# Changing a minibinder against a bacterial DUF7689 domain-containing protein

Target sequence: MAYPRTPTEEEWNTLSREFPHLTRNSVMVTDGATLTYNCIAWALGYTDRWINPPNPIANFNNCFLSGSPRGYTQELAALNPHATCDGFGHSDNDLTHASRKDSDRWSSKLGPYLCITHNRQGLNGATYGQVLVSYN

Starting binder: MKLSDEEKRKKFIKKLKEVGEEIKKAAAKGDKKKIREIIDRNSSDEFGPNIFEEVKFTKEEEKEVLDILEEESKDPGLLVFLSIFIKYH

Modelled complex:
């Protein structure tokens, strides 16, 4: 399967049902469904493992700032325009997801499902909450 | 007593199917309260914080899990179904 590609109609139906703020024109599929890596691993620059920092947000921050292929060195306010990584959650005690920016595009791995590009806040909603912290 | 990796994978796959079938039956009746009860009852740390961190799946097992997720998540929605079993998706 060649990547990047547009989502199929079935994939878009799944995504749009789950993410009410996701815009169709922001979405390219960059990797297929796989159990090999999750959102946290992707955002850290890995595609071969799952990484699951425990709550609260201090542990999430330590996970992202303790060295990785992406090389994040600073915690930034949520949605800082210079950030290259976003952490999502419902609260400081309930972190849920992470995304990363390459060039001008945000992307994230949806657990065992697709890796997609998306608008920065397109995954906001009931499941992931909102961006709580950012990094560079 | 620790389960082997193969036993963990088999148990996980079985759990996905069983929970998915329970939700399908409740969804066919339009019983949203029952769906919520099934989700709550099965949300546990039985497989540790996340089975995919602990156990590698073969390509054949990966295909089986992905096929089950595609079929079984239609009624509850993919993210709701995933949240029963794993964090950080």
């Amino acid at each position: 399967m060649a990547y990047p590609r547009t989502p199929t109609e079935e994939e878009w139906n799944t995504l749009s049902r789950e993410f009410p703020h996701l815009t169709r024109n922001s979405v390219m599929v960059t990797d297929g469904a796989t159990l090999t890596y999750n959102c946290i691993a992707w955002a850290l620059g890995y595609t071969d493992r799952w990484i699951n920092p425990p709550n609260p947000i201090a542990n999430f921050n330590n996970c992202f700032l303790s060295g990785s292929p992406r090389g994040y060195t600073q915690e930034l306010a949520a949605l800082n325009p210079h950030a290259t990584c976003d952490g999502f959650g419902h609260s400081d005690n309930d972190l849920t997801h992470a995304s990363r920016k390459d060039s001008d595009r945000w992307s994230s791995k949806l657990g065992p499902y697709l890796c997609i590009t998306h608008n920065r806040q397109g995954l906001n909603g009931a499941t992931y909450g909102q961006v709580l912290v950012s990094y560079n | 007593m620790k389960l082997s990796d193969e036993e963990k994978r088999k148990k996980f796959i079985k759990k996905l199917k069983e929970v998915g079938e329970e939700i399908k039956k409740a969804a066919a009746k339009g019983d949203k309260k029952k769906i919520r009860e099934i989700i709550d009852r099965n949300s546990s740390d039985e497989f540790g914080p996340n089975i995919f961190e602990e156990v590698k799946f073969t390509k054949e097992e990966e295909k089986e899990v992905l096929d089950i997720l595609e079929e079984e998540s239609k009624d509850p929605g993919l993210l709701v179904f995933l949240s029963i079993f794993i964090k950080y998706h």

All structures and binding outcomes here are computed predictions, not laboratory measurements.

## Leu66 to alanine

Is binding lost with alanine in place of the binder's Leu66? Yes, predicted binding falls sharply. Leu66, in the fourth helix, rests against the target's Ala33 and Pro112. The candidate finds no reliable placement, perhaps because a methyl group cannot fill the space between these nonpolar residues.

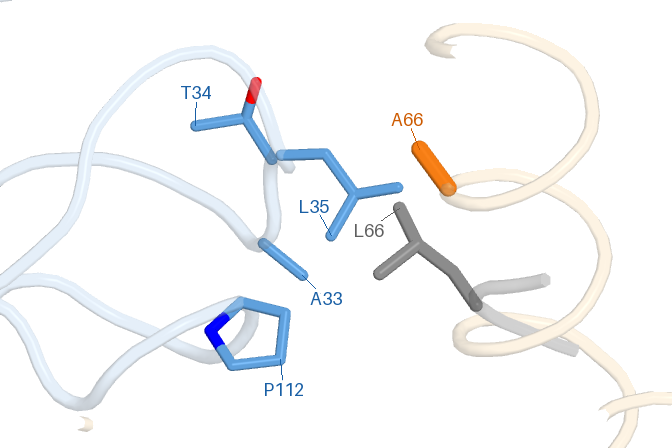
Alanine (orange) in place of Leu66 (gray), with the target's Ala33, Leu35 and Pro112 (blue). These views use one predicted model apiece and draw its polar contacts as dashes; the text counts only contacts that most of the models share.

## Glu62 to arginine, Leu66 to isoleucine

What should we expect from arginine in place of Glu62 and isoleucine in place of Leu66? Much weaker predicted binding, with no dependable pose. Glu62, also in the fourth helix, hydrogen-bonds to the target's Thr34 and the backbone of Leu35. Arginine's side chain cannot accept such bonds, and isoleucine branches differently from leucine, so either could be responsible.

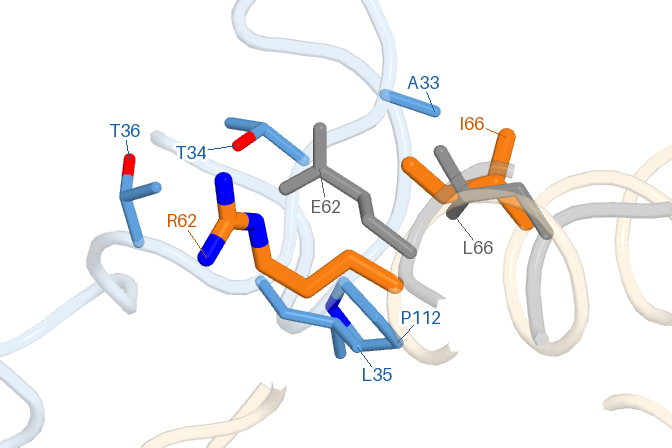
Arginine and isoleucine in place of Glu62 and Leu66, near the target's Ala33, Thr34 and Leu35.

## Ser44 to asparagine, Phe52 to leucine

Do asparagine in place of Ser44 and leucine in place of Phe52 compromise binding? No, the prediction improves. Position 44, in the second helix, has no lasting target contact either way. In the third helix, Leu52 keeps phenylalanine's hydrophobic contacts with the target's Leu35 and Trp50, while the binder's Glu53 now reaches the target's Ile51 and Asn52 backbone. The smaller side chain may let the helix settle, but neither change is isolated. Both carry forward.

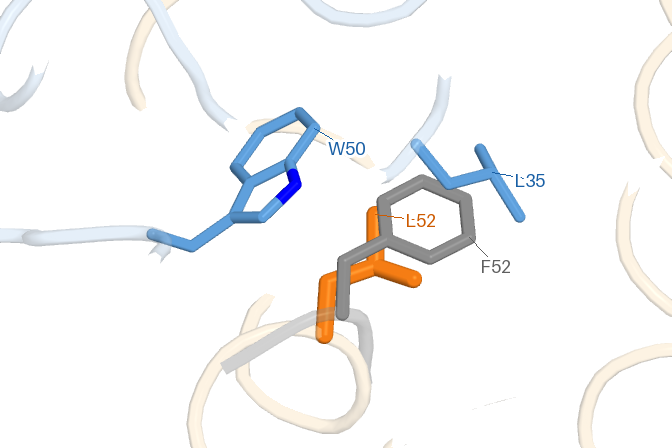
Leucine in place of Phe52, beside the target's Leu35 and Trp50.

## Glu53 to glutamine, His89 to arginine

With glutamine in place of Glu53 and arginine in place of His89, does the candidate outperform the best design so far? No, they are predicted to perform alike. Glutamine keeps glutamate's contacts. At the binder's tail, Arg89 leaves histidine's site by the target's Gly111 and Tyr128 and hydrogen-bonds to its Asn52 and the backbone of Pro53 and Leu95. Gains and losses may cancel, and neither change is kept.

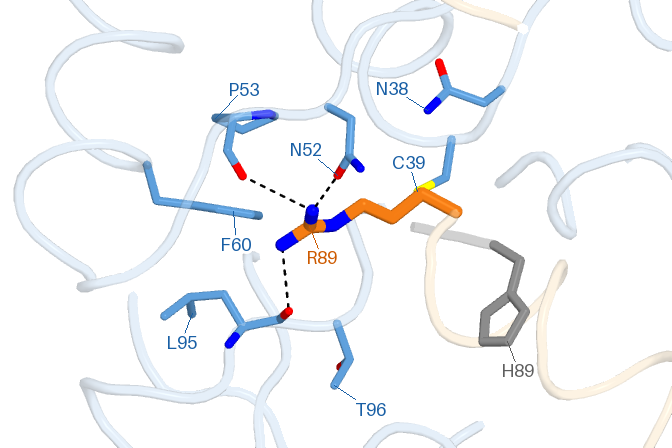
Arginine in place of His89, with the target's Cys39, Asn52, Pro53 and Leu95.

## Pro49 to lysine

Does lysine in place of Pro49 make the binder stick better? Yes, predicted binding improves. Both residues, in the third helix, only graze the target's Asn52. Farther away, the backbones of the binder's Leu78 and Leu79 gain hydrogen bonds to the target's Glu18. Removing proline's constraint may help indirectly, though the local contacts offer no explanation. Lys49 joins the best design so far.

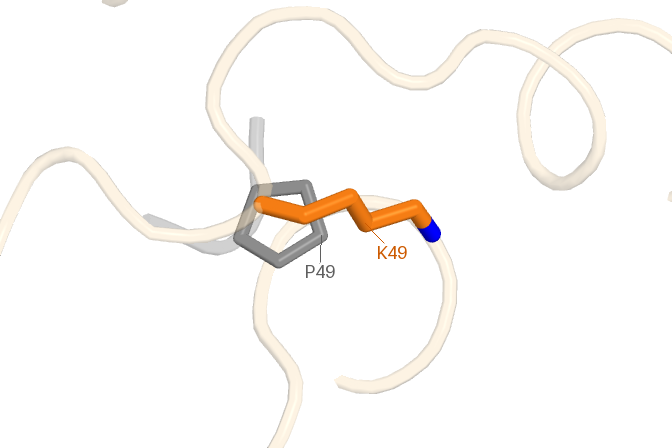
Lysine in place of Pro49, with no target residue near enough to draw.

## His89 to arginine

Would arginine in place of His89, alone, improve, impair or maintain binding? It is predicted to impair it. Here arginine stays by the target's Gly111 and Tyr128, trading histidine's side-chain hydrogen bond to Tyr128 for one to the Thr127 backbone. The binder's Leu79 also loses its bond to the target's Glu18. Arginine may fit this spot less well, and histidine stays.

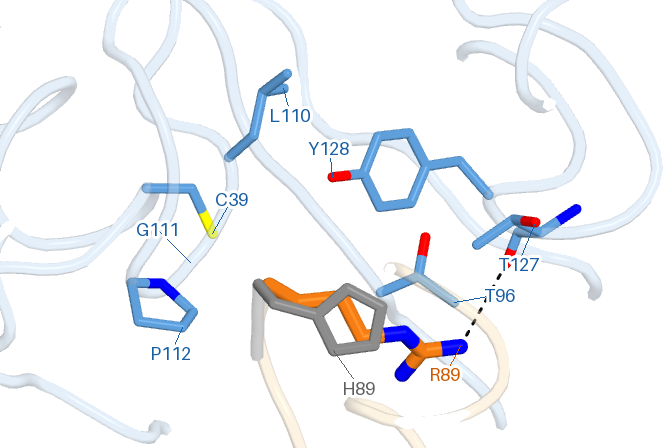
Arginine in place of His89, near the target's Gly111, Thr127 and Tyr128.

## Leu52 to phenylalanine, Leu79 to serine

Is binding lost with phenylalanine in place of Leu52 and serine in place of Leu79? Yes, it is predicted to decline. Phe52 touches the same target residues as leucine. In the fifth helix, Ser79 adds a hydrogen bond to the target's Glu18 but gives up packing against Phe19 and Thr127. That may be a poor trade, although the restored phenylalanine could also contribute.

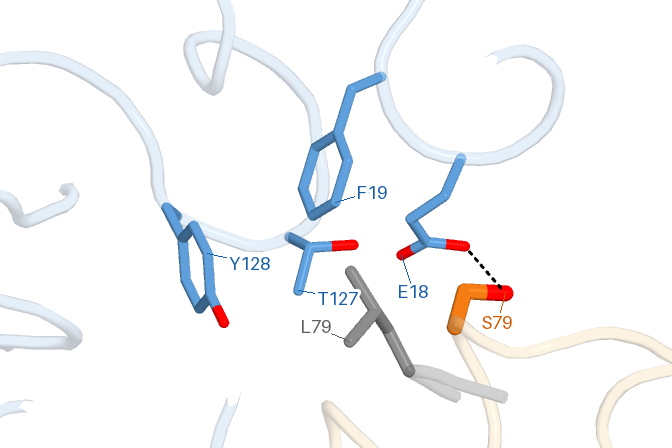
Serine in place of Leu79, with the target's Glu18, Phe19 and Thr127.

## Ile86 to serine

What is the expected effect of serine in place of Ile86? A large drop in predicted binding. In the binder's tail, isoleucine lies against the target's Trp50 and Pro112, whereas serine holds no lasting contact. The binder's Leu66 also lets go of Pro112. A small polar group probably cannot cover these rings.

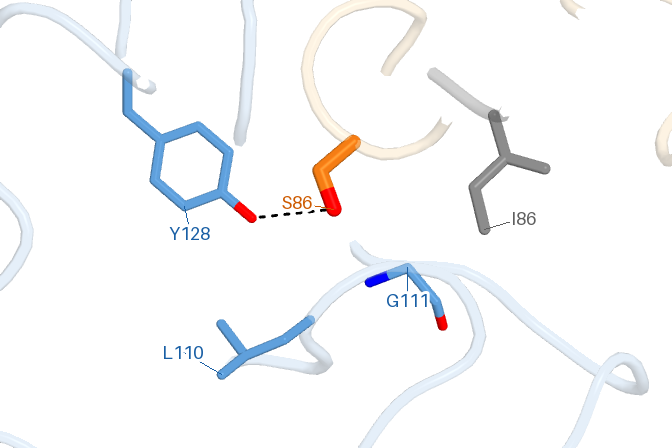
Serine in place of Ile86, with the old binder laid onto the new pose near the target's Leu110, Gly111 and Tyr128.

## Glu53 to glutamine, Ile86 to serine

Do glutamine in place of Glu53 and serine in place of Ile86 compromise binding? Yes, predicted binding weakens, though less than with the serine alone. Gln53 keeps its hydrogen bond to the target's Asn52 backbone but no longer packs against Ile51 or Asn52, and Ser86 only brushes the target's Trp50. The contacts do not explain the milder loss.

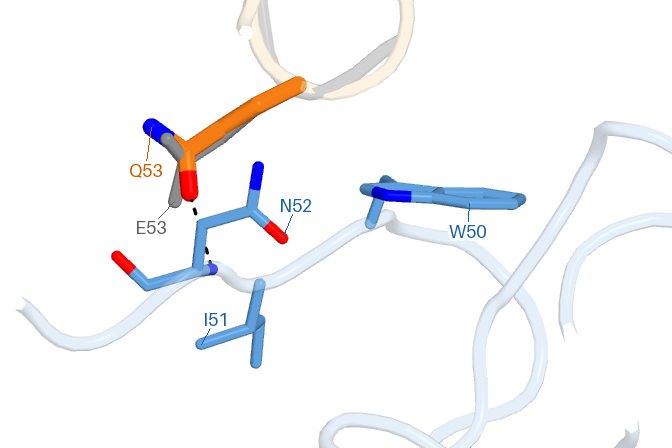
Glutamine in place of Glu53, beside the target's Trp50, Ile51 and Asn52.

## Leu52 to glutamate, Glu53 to glutamine

Does a candidate with glutamate in place of Leu52 and glutamine in place of Glu53 outperform the best design so far? No, it is predicted to do far worse, and its placement is uncertain. Burying a charge against the target's Leu35 and Trp50 would be costly, but the glutamine may share the blame.

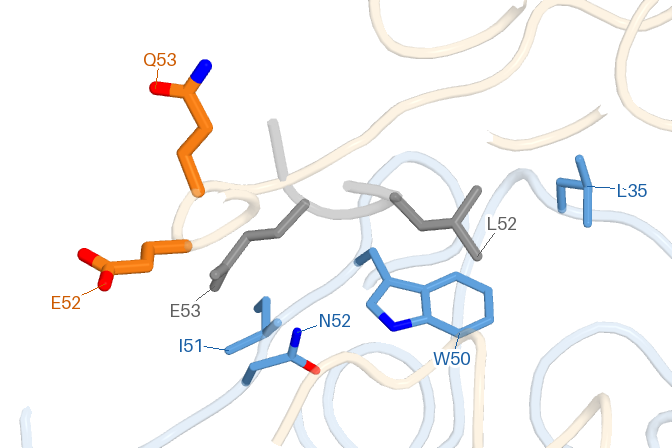
Glutamate and glutamine in place of Leu52 and Glu53, laid onto the earlier pose by the target's Leu35, Trp50 and Asn52.

## Glu53 to glutamine

Does glutamine in place of Glu53, alone, make the binder stick better? No, predicted binding is much worse. The bond to the target's Asn52 backbone survives, but contact with Ile51 goes and the binder shifts, pulling its Leu66 off the target's Pro112. Glutamate has no salt bridge here to lose, and the paired candidates give mixed results, so the cost seems to depend on the rest of the binder.

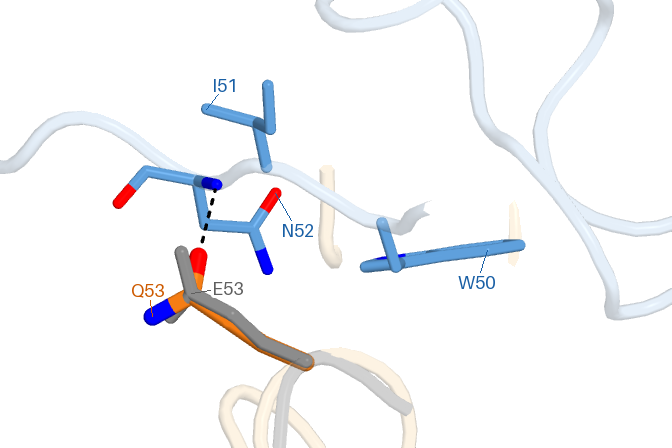
Glutamine in place of Glu53, with the target's Trp50, Ile51 and Asn52.

## Leu79 to tyrosine

Would tyrosine in place of Leu79 improve, impair or maintain binding? It is predicted to impair it greatly. Tyrosine lies against the target's Arg17 and Glu18, abandoning Phe19 and Thr127, and the backbone hydrogen bonds from binder positions 78 and 79 to Glu18 disappear. The ring may be too bulky for leucine's niche.

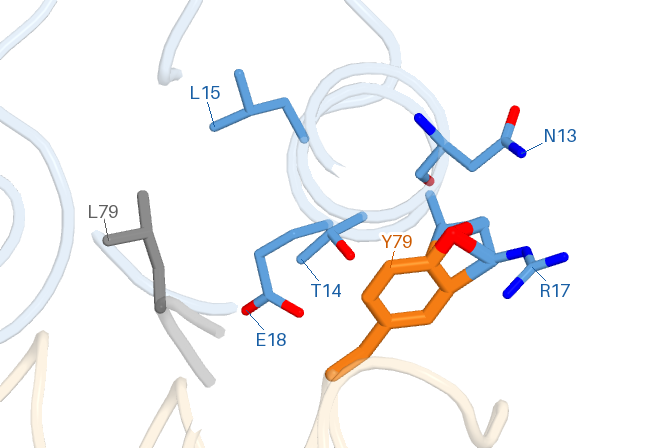
Tyrosine in place of Leu79, with the old binder laid onto the new pose near the target's Arg17 and Glu18.

## Pro76 to alanine, His89 to arginine

Is binding lost with alanine in place of Pro76 and arginine in place of His89? No, predicted binding gains. Position 76, in the fourth helix, makes no lasting target contact, yet the binder shifts. Arg89 leaves histidine's site and hydrogen-bonds to the target's Asn52, Asn55 and the backbone of Pro53 and Leu95, a good match for a side chain rich in donors. The binder's Leu78 gains packing against the target's Glu18 and Phe19, as does its Phe81 against Pro112.

Since arginine alone lowers the prediction in this same design, Ala76 makes the difference, perhaps by freeing the backbone, though it is untested by itself. Both changes carry forward.

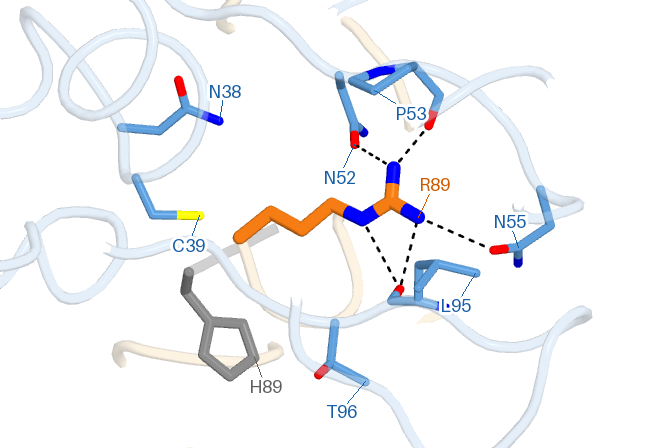
Arginine in place of His89, among the target's Asn52, Pro53, Asn55 and Leu95.

## Glu53 to valine, Leu78 to aspartate

What should we expect from valine in place of Glu53 and aspartate in place of Leu78? Far weaker predicted binding. Valine retains only the target's Trp50, losing the bond to its Asn52 backbone. In the fifth helix, Asp78 forms a salt bridge with the target's Arg17 but surrenders packing against Thr14, Glu18, Phe19 and Tyr113. The binder shifts, and the new charge pair apparently cannot repay the combined losses.

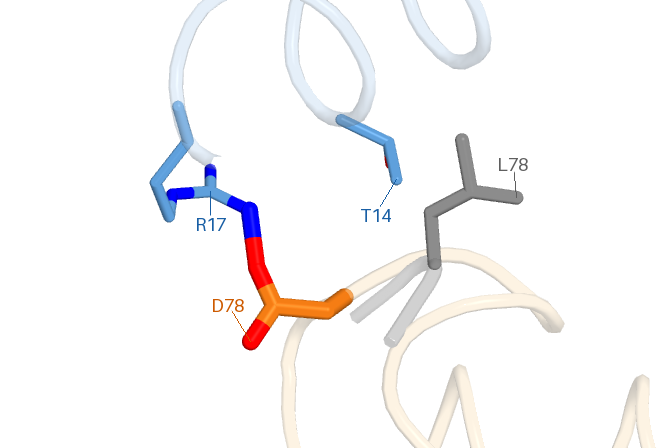
Aspartate in place of Leu78, with the old binder laid onto the new pose near the target's Thr14 and Arg17.

## Glu62 to arginine, Leu69 to phenylalanine

Do arginine in place of Glu62 and phenylalanine in place of Leu69 compromise binding? Yes, severely in the prediction, which yields no trustworthy pose. Leu69, in the fourth helix, rests on the target's Pro112, where a ring might crowd it. Both candidates with Arg62 fare this way, casting suspicion on the loss of glutamate's hydrogen bonds, but neither isolates it.

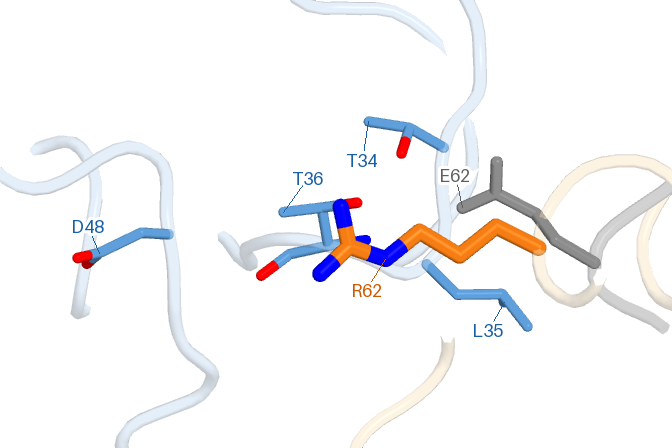
Arginine in place of Glu62, laid onto the earlier pose by the target's Thr34, Leu35 and Asp48.

## Lys56 to tyrosine, Phe81 to threonine

With tyrosine in place of Lys56 and threonine in place of Phe81, does the candidate outperform the best design so far? No, its predicted binding is far poorer. In the loop after the third helix, Tyr56 preserves lysine's hydrogen bond to the target's Asp48 backbone. In the fifth helix, Thr81 only skims the target's Pro112, where phenylalanine covers both it and Tyr113. Lost aromatic packing is a plausible cause, though losing lysine's charge may matter too.

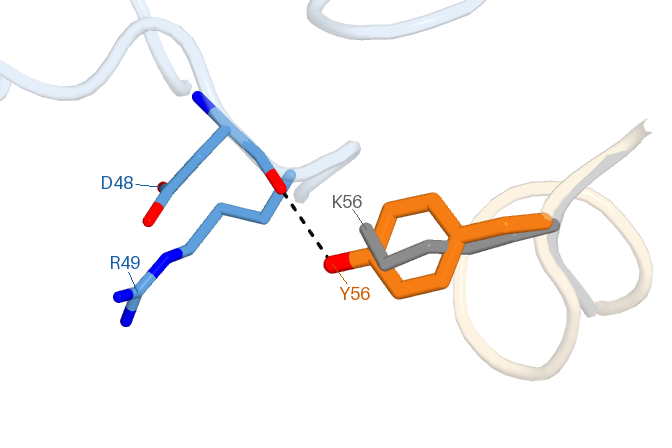
Tyrosine in place of Lys56, near the target's Asp48 and Arg49.

## Glu53 to glutamine, Arg89 to glutamate

Do glutamine in place of Glu53 and glutamate in place of Arg89 make the binder stick better? No, predicted binding worsens. Gln53 keeps its contacts, while Glu89 moves to the target's Gly111 and Tyr128. A carboxylate cannot donate arginine's hydrogen bonds to backbone carbonyls, which may explain the move, but glutamine could also contribute to the decline.

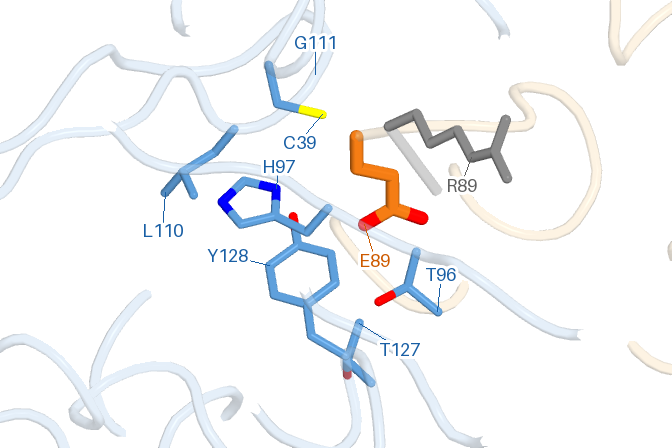
Glutamate in place of Arg89, with the target's Thr96, Gly111 and Tyr128.

## Leu78 to tyrosine, Arg89 to leucine

Would tyrosine in place of Leu78 and leucine in place of Arg89 improve, impair or maintain binding? They are predicted to impair it. Tyr78 keeps the target's Tyr113 and gains a backbone bond to Glu18, but loses Thr14 and Phe19. Leu89 settles by the target's Gly111, without arginine's side-chain hydrogen bonds. The binder shifts and its Phe81 loses its packing; either change could be the cause.

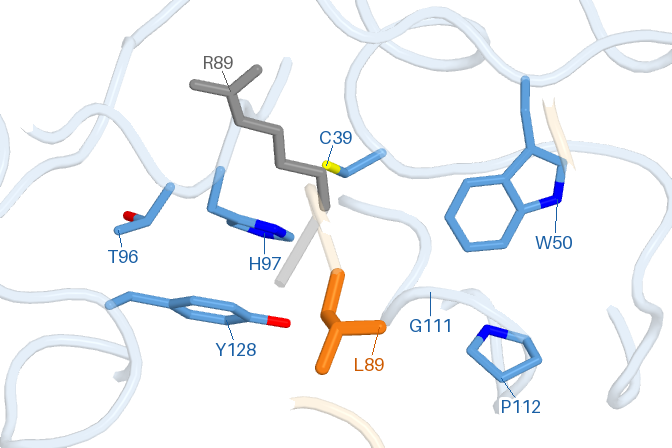
Leucine in place of Arg89, near the target's His97, Gly111 and Tyr128.

## Phe57 to isoleucine

Is binding lost with isoleucine in place of Phe57? Yes, predicted binding drops steeply. This loop position still touches the target's Leu35, but the binder's Leu52 no longer does. Phenylalanine's ring may organize the hydrophobic cluster there in a way isoleucine cannot.

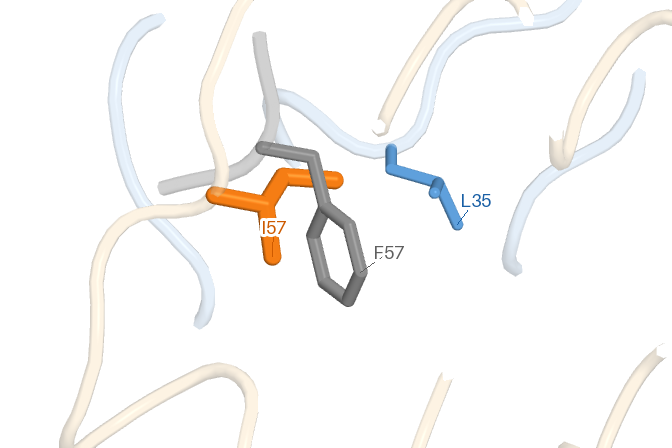
Isoleucine in place of Phe57, beside the target's Leu35.

## What this target wants from a binder

The best design overall carries Asn44, Lys49, Leu52, Ala76 and Arg89, and is predicted to bind far better than the start, with a confidently modelled interface.

Final binder: MKLSDEEKRKKFIKKLKEVGEEIKKAAAKGDKKKIREIIDRNSNDEFGKNILEEVKFTKEEEKEVLDILEEESKDAGLLVFLSIFIKYR

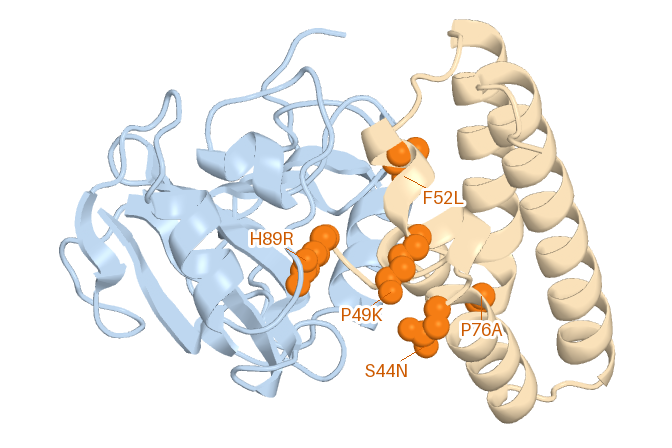
The final complex, with the target pale blue, the binder pale orange and the changed side chains as orange spheres.

The predictions favor well-fitted hydrophobic side chains in two regions. The binder's Leu52, Phe57, Val65 and Leu66 surround the target's Leu35, with Leu52 also covering Trp50. The binder's Leu69, Leu78, Phe81 and Leu82 spread over the target's Phe19, Leu110, Pro112 and Tyr113. Leu79 and Ile86 are worth keeping too, although their contacts belong to earlier poses.

For polar contacts, the predictions favor the binder's Glu53 at the target's Asn52 backbone and Glu62 at its Thr34 and Leu35. The binder's Arg89 supplies donors near the target's Asn52 and Asn55, but comes out ahead only alongside Ala76. Replacing the binder's prolines at 49 and 76 appears to help indirectly.

The predictions argue against shrinking the binder's Leu66 or Ile86, removing the ring of Phe57, putting tyrosine at 79 or neutralizing Glu53 on its own. Less certainly, because the changes come in pairs, they disfavor arginine at 62 and charged or small polar side chains at 52, 78, 79 and 81, even when these add a hydrogen bond or salt bridge.